Side-chain changes in a minibinder against a Ralstonia DUF1508 protein

The target was a DUF1508 domain-containing protein from Ralstonia, and the sequence used may represent a single domain of it. The binding site lay across its beta strands and adjoining loops, a surface with many positively charged side chains and a few hydrophobic ones.

Target sequence: MQRTRNVKRHLWTSRPWRKSVAGHSYLRADGYITRIEAGSAAWRFEVRAIGATEICRCGDGFRSVEAARLAAFDAITDLLLKQAGRPASL

Starting 87-residue minibinder: MREELIRIVRDIKREALRLRRRQGRSVSAEELLRIVRSVARRRGSPLARLLLEVLRADREKAENFLEDIMSGLSPEQIANDHYFPLQ

In silico complex, binder last:
């Protein structure tokens, strides 16, 4: 269980991340777009649903791009789990 | 400024898709740069000229932008994904 999740997280961070015109690292996967930004002292991430303008999740203060990517994976996993757990509307 | 970027991207996407259709093959990064230059000249837009200079300076950015231009993404989504919002 733990080994399988760690492999999945590693594979996700090793996907073909791309450099945007503005210079961000970004990736489209699992219905979301993730953007990783380098600040002067720390890395941050933003997650949006593909096609949306609002940020669903974000985080900052990461010591490396890999740490930010892993946190973004965890955030997306949480989004997918919460969405799957939502009951049908009354 | 966001709206101007979306309009610029819309023009670029339209021209690139037209070119692909006309020539029957993939649009190259060099062809994309020519399209961006044409849009910048036609609109008289400093923002489009800045985009051209960024893409000329960095082939990786140009290839990534081209891939998204040729995708099913809307001009608004492309602009949002590639541009850092200035507030």
């Amino acid at each position: 269980m733990q080994r399988t999740r760690n492999v999945k997280r590693h594979l996700w961070t090793s996907r073909p991340w791309r450099k945007s015109v503005a210079g961000h690292s970004y990736l489209r996967a699992d219905g979301y777009i993730t953007r990783i930004e380098a600040g002067s002292a720390a890395w941050r991430f933003e997650v949006r649903a593909i096609g949306a303008t609002e940020i669903c999740r974000c985080g900052d203060g990461f010591r490396s791009v890999e740490a930010a990517r892993l946190a973004a994976f965890d955030a997306i996993t949480d989004l997918l789990l919460k969405q799957a757990g939502r009951p049908a509307s009354l | 400024m966001r709206e101007e970027l979306i309009r610029i991207v819309r023009d670029i996407k339209r021209e690139a898709l037209r070119l692909r259709r006309r020539q029957g093959r993939s649009v190259s990064a060099e062809e994309l740069l020519r399209i961006v230059r044409s849009v910048a000249r036609r609109r008289g837009s400093p923002l489009a000229r800045l985009l051209l200079e960024v893409l000329r300076a960095d082939r990786e950015k140009a290839e990534n932008f081209l891939e998204d231009i040729m995708s099913g993404l809307s001009p608004e989504q492309i602009a949002n994904d590639h541009y850092f919002p200035l507030q």

All structures and effects on binding described here were computed, so they are plausible estimates rather than measurements.

In the starting model, the binder's third, fourth and fifth helices surrounded Val21, in a target loop, with Leu51, Val54, Lys61, Phe65 and His82. Acidic binder residues formed salt bridges nearby: Asp58 and Glu60 with target Lys19, Glu67 with Arg18, and Asp68 and Asp81 with Arg28. Each round altered the best design so far and was judged against it.

Round 1 made the change N64D in the fourth helix, where Asn64 lay against target Arg18 and hydrogen-bonded to the backbone of Lys19. Computed binding went down sharply, and the variant could not be placed reliably on the target. Aspartate has nearly the shape of asparagine but lacks its hydrogen-bond donor, so the backbone bond was probably lost.

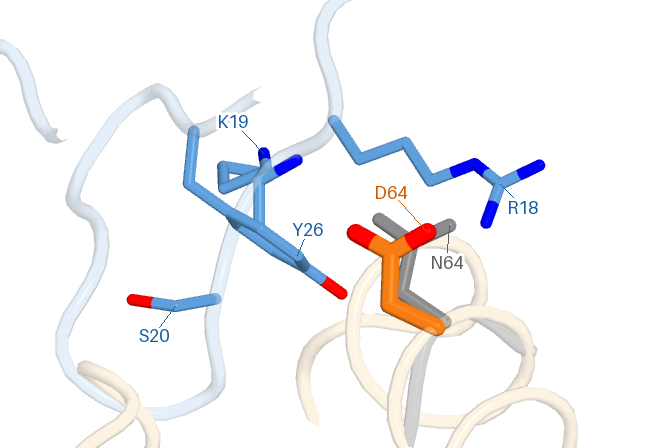
N64D is overlaid on the earlier pose, with the old side chain gray, the new one orange, and target Arg18, Lys19, Ser20 and Tyr26 blue. Throughout, dashed lines are the polar contacts of just the one model drawn; the text goes by what most predictions agree on, which may be fewer bonds.

Round 2 tried H82R in the fifth helix. His82 touched target Ser20, Val21 and Tyr26, and hydrogen-bonded to Tyr26 and the backbones of Val21 and Ala22. The variant greatly underperformed in silico, with no dependable binding arrangement. A long, flexible arginine presumably fitted the ring's niche poorly, and it brought positive charge to an already positive surface.

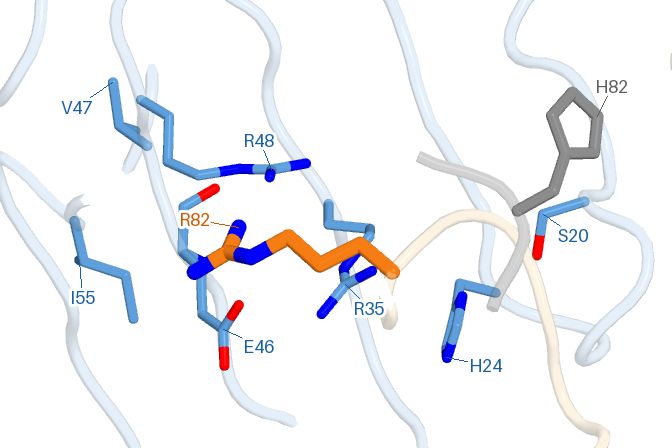
H82R is overlaid on the earlier pose near target Ser20, His24, Arg35 and Glu46.

Round 3 introduced D68H in the fourth helix, replacing an aspartate that hydrogen-bonded to target Tyr26 and paired with Arg28. This was predicted to impair binding severely, and the geometry of the complex became uncertain. Histidine carries no negative charge, so loss of the salt bridge was a likely cause.

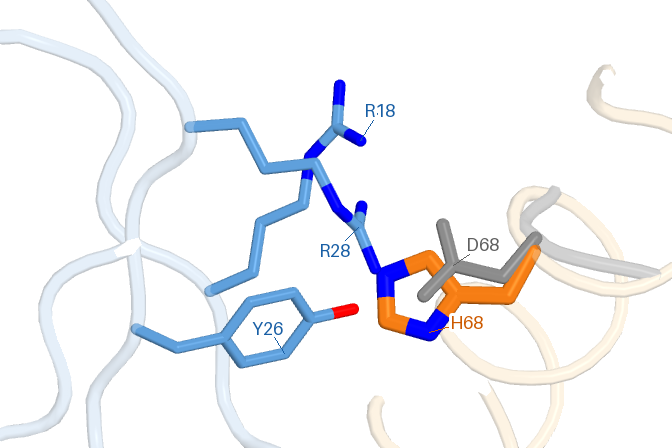
D68H is shown on the earlier pose with target Arg18, Tyr26 and Arg28.

Round 4 combined N64F and E76D. Asn64 contacted target Arg18 and Lys19, whereas Glu76, in the fifth helix, only grazed Thr53. Computed binding fell steeply, leaving no trustworthy contacts to inspect. Phenylalanine's side chain cannot hydrogen-bond to the target backbone, which may explain the result, although the two changes were not separated.

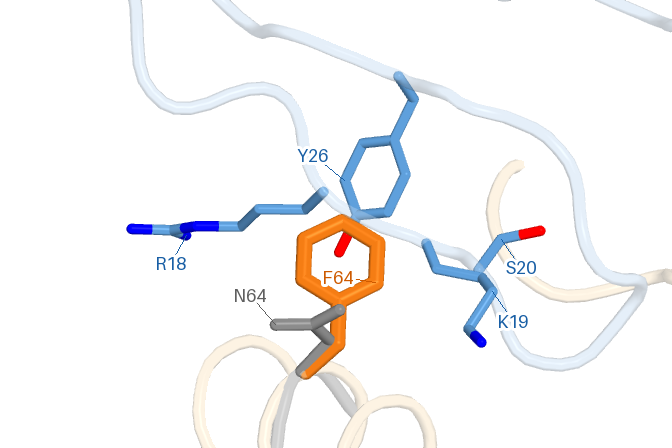
N64F is shown on the earlier pose with target Arg18, Lys19, Ser20 and Tyr26.

In round 5, D68S put a small polar residue in place of the aspartate that held target Tyr26 and Arg28. The variant underperformed in silico, though by less than the histidine variant had, and its placement was again uncertain. Serine also gives up the charge, but its size may have been easier to accommodate.

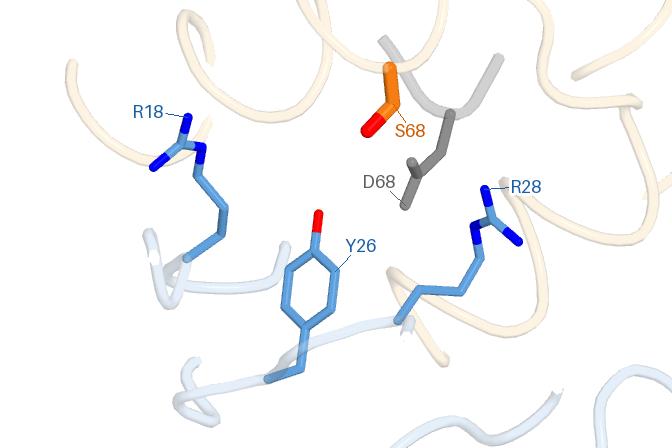
D68S is shown beside target Arg18, Tyr26 and Arg28.

Round 6 tested N64V at the contact with target Arg18 and the Lys19 backbone. A large loss of binding was predicted, and no convincing complex emerged. Like aspartate and phenylalanine, valine has no side-chain donor, and its branched shape may also have suited the helix poorly. The starting sequence remained the best design so far.

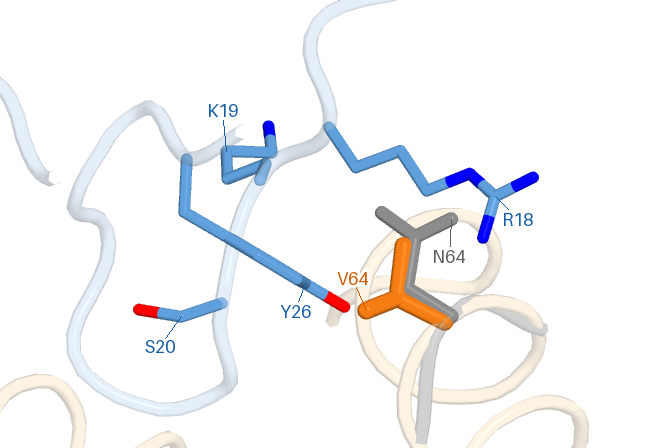
N64V is overlaid on the earlier pose beside target Arg18, Lys19, Ser20 and Tyr26.

Round 7 paired D81T with F84L. Asp81, in the fifth helix, formed a salt bridge with target Arg28 and rested on Ile33, while Phe84, in the following loop, only brushed Ala22. The pair was predicted to improve binding, and both changes were carried forward. Thr81 now lay against target Tyr26 and Leu84 against Val21. Binder Asp68 also gained packing with Tyr26, and binder Leu73 with Arg28 and Ile33. The added packing may have outweighed the lost salt bridge, but neither change could be credited alone.

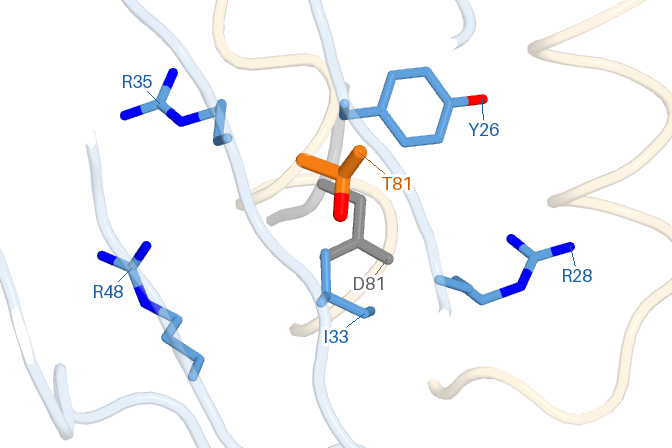
D81T is shown among target Tyr26, Arg28, Ile33, Arg35 and Arg48.

Round 8 made L55Y in the third helix, where Leu55 had only a glancing contact with target Val21. Computed binding went down, and the binder's position was poorly defined. So slight a contact did not explain the loss, though a larger, more polar ring might have disturbed the helices around Val21.

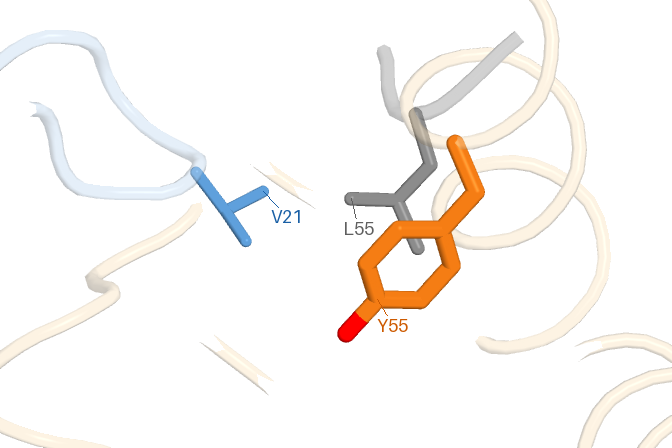
L55Y is shown next to target Val21.

Round 9 tried D68F, replacing the aspartate that now both packed against and hydrogen-bonded to target Tyr26 while pairing with Arg28. It underperformed by a wide margin in silico and gave no reliable complex. Any aromatic packing that phenylalanine offered apparently could not replace the polar interactions.

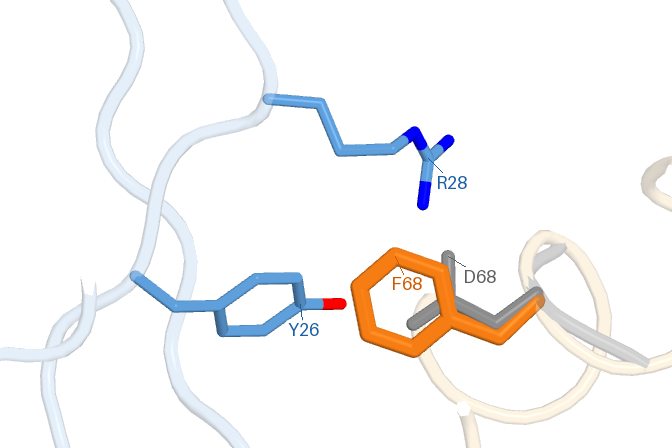
D68F is overlaid on the earlier pose near target Tyr26 and Arg28.

In round 10, L84H altered the loop leucine that rested on target Val21. Predicted binding dropped markedly, and the new contacts could not be established. A polar histidine was probably a poorer partner than leucine for the valine's methyl groups.

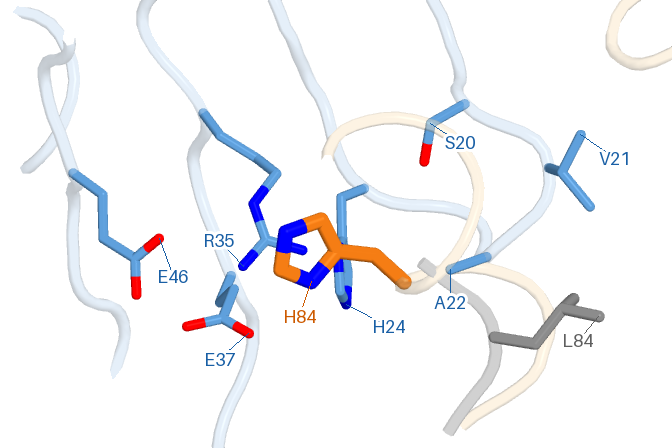
L84H is shown on the earlier pose near target Val21, Ala22, His24 and Arg35.

Round 11 joined N64Q with D68R, changing the residues that engaged target Arg18 and Lys19, and Tyr26 and Arg28, respectively. Together they were predicted to impair binding greatly, with no well-defined docking. Glutamine keeps the amide but extends its reach, while arginine puts a positive charge opposite Arg28. Either or both could have been responsible.

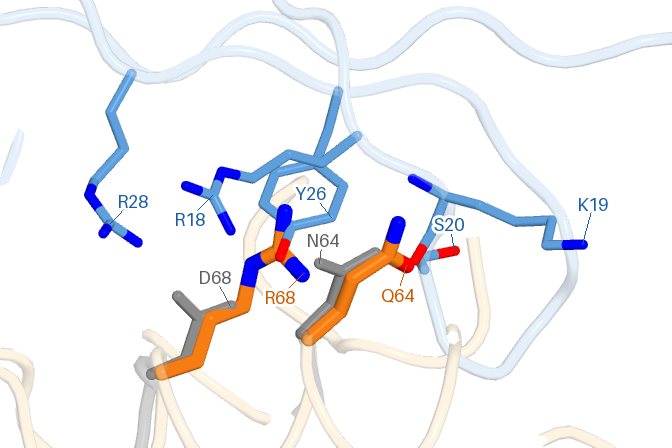
N64Q and D68R are overlaid on the earlier pose with target Arg18, Lys19, Tyr26 and Arg28.

Round 12 made Y83F in the fifth helix, where Tyr83 had only marginal contact with target Ala22 and Arg35. The variant far outperformed the best design so far in silico and replaced it. Phe83 packed against target Val21, and the binder's tail gained contacts: a backbone hydrogen bond from Leu84 to target Arg35, and packing of Leu86 against Arg35 and Glu37. Removing the hydroxyl probably let the ring join the hydrophobic cluster, which may in turn have helped the tail settle onto the strands.

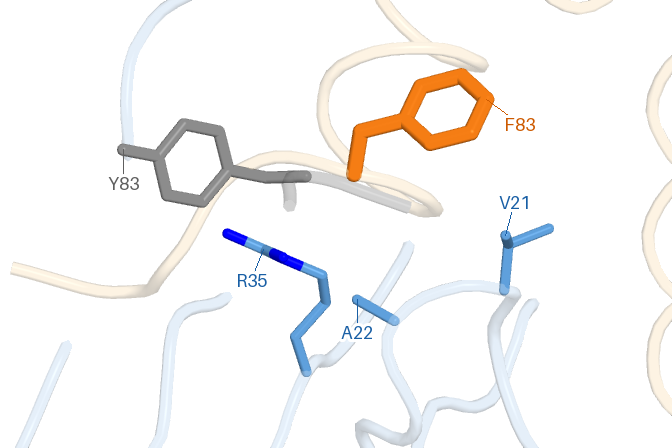
Y83F is shown with target Val21, Ala22 and Arg35.

Round 13 introduced D68W where the aspartate still bonded to target Tyr26 and Arg28. Computed binding went down heavily, and no credible arrangement was found. As with every other replacement here, the missing carboxylate was the likely cause, perhaps compounded by bulk.

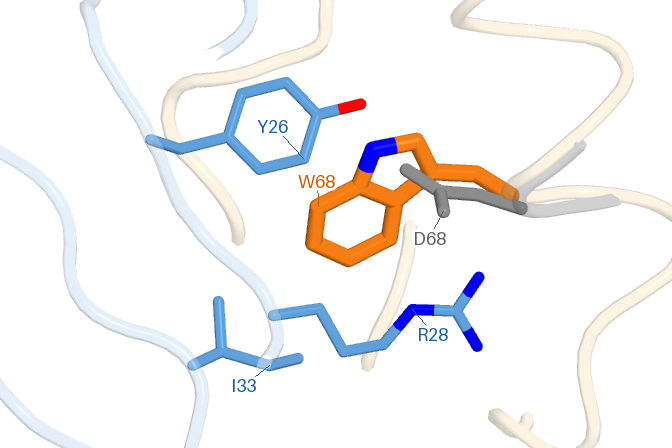
D68W is shown on the earlier pose with target Tyr26, Arg28 and Ile33.

Round 14 tested E60Y in the fourth helix, where Glu60 lay along target Lys19 and formed a salt bridge with it. Predicted binding was essentially unchanged, and the change was not kept. Tyr60 made no persistent target contact, and a hydrogen bond from binder Ser71 to target Arg28 also disappeared. The salt bridge seemed dispensable, possibly because binder Asp58 could also pair with Lys19.

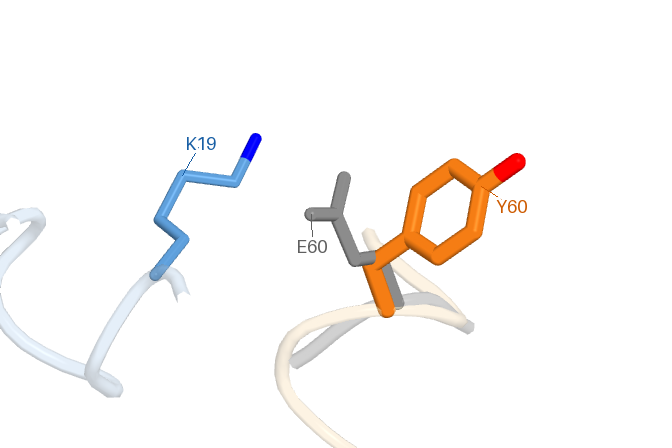
E60Y is shown beside target Lys19.

Round 15 made T81D, restoring the starting residue where Thr81 now touched target Tyr26 and Arg35. Computed binding went up, and the change was kept. Asp81 formed salt bridges with target Arg28 and Arg48, rested on Ile33 and made a backbone hydrogen bond to Arg35. Binder Gln77 regained contact with target Gly51, while binder Ser71 lost its bond to Arg28 and Leu73 its packing on Arg28 and Ile33. Pairing with the arginines probably outweighed these losses. This suggested that F84L had supplied the gain in round 7, although the intervening Y83F left that unproven.

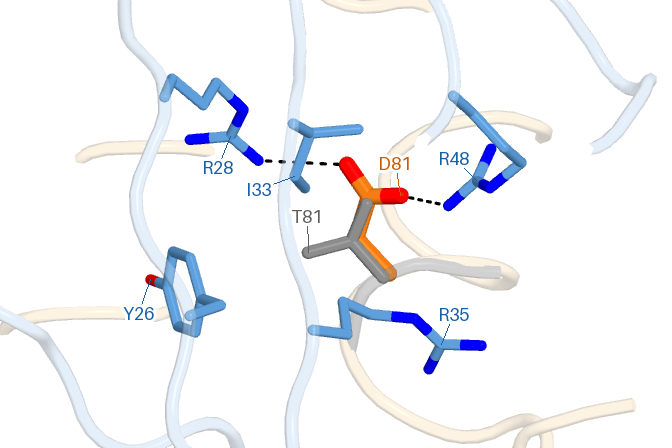
T81D is shown among target Tyr26, Arg28, Ile33, Arg35 and Arg48.

Round 16 combined H82F and L86F. His82 sat against target Ser20, Val21 and Tyr26 and hydrogen-bonded to the loop backbone. Leu86 lay across target His24, Arg35 to Glu37 and Arg44 to Glu46, with a backbone hydrogen bond to Arg44. The variant underperformed severely in silico, and its binding mode was unresolved. Losing the histidine's side-chain hydrogen bond, crowding the leucine's site, or both could account for this.

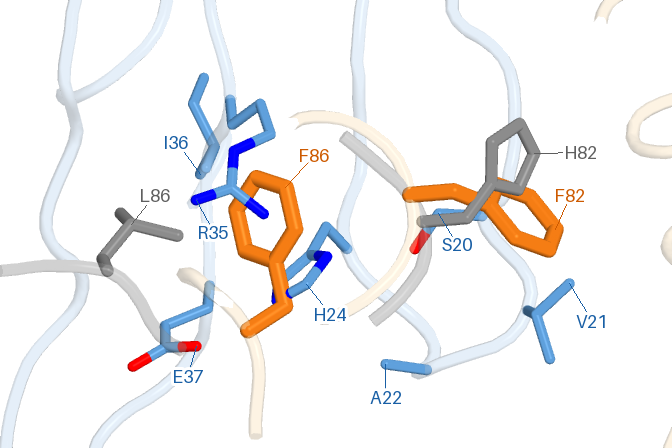
H82F and L86F are overlaid on the earlier pose near target Ser20, Val21, His24, Arg35 and Glu37.

The best design overall came from round 15. It differed from the start only by Y83F and F84L, yet it was predicted to bind far better, and its interface was modelled with confidence.

Final sequence: MREELIRIVRDIKREALRLRRRQGRSVSAEELLRIVRSVARRRGSPLARLLLEVLRADREKAENFLEDIMSGLSPEQIANDHFLPLQ

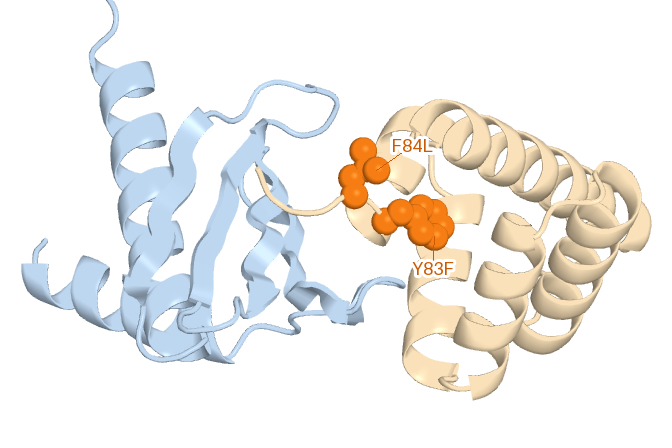
The final complex is shown with the target pale blue, the binder pale orange, and the changed side chains Phe83 and Leu84 as orange spheres.

Taken together, the predictions favored a binder that enclosed target Val21 in nonpolar side chains, here Leu51, Val54, Phe65 and Phe83, with phenylalanine strongly preferred to tyrosine at position 83. They also favored a tail lying along the target's strands, with Leu86 packed against them and Leu84, in the final model, making backbone hydrogen bonds to target His24 and Arg35.

Around that core, the predictions favored aspartate at binder positions 68 and 81, facing the target's arginines, and the hydrogen-bonding side chains of Asn64 and His82, facing its backbone. Binder position 60 tolerated the loss of its salt bridge. The changes to avoid were those that removed the negative charge at 68, replaced Asn64 or His82, or put a polar ring at 55 or 84, close to the hydrophobic cluster around target Val21.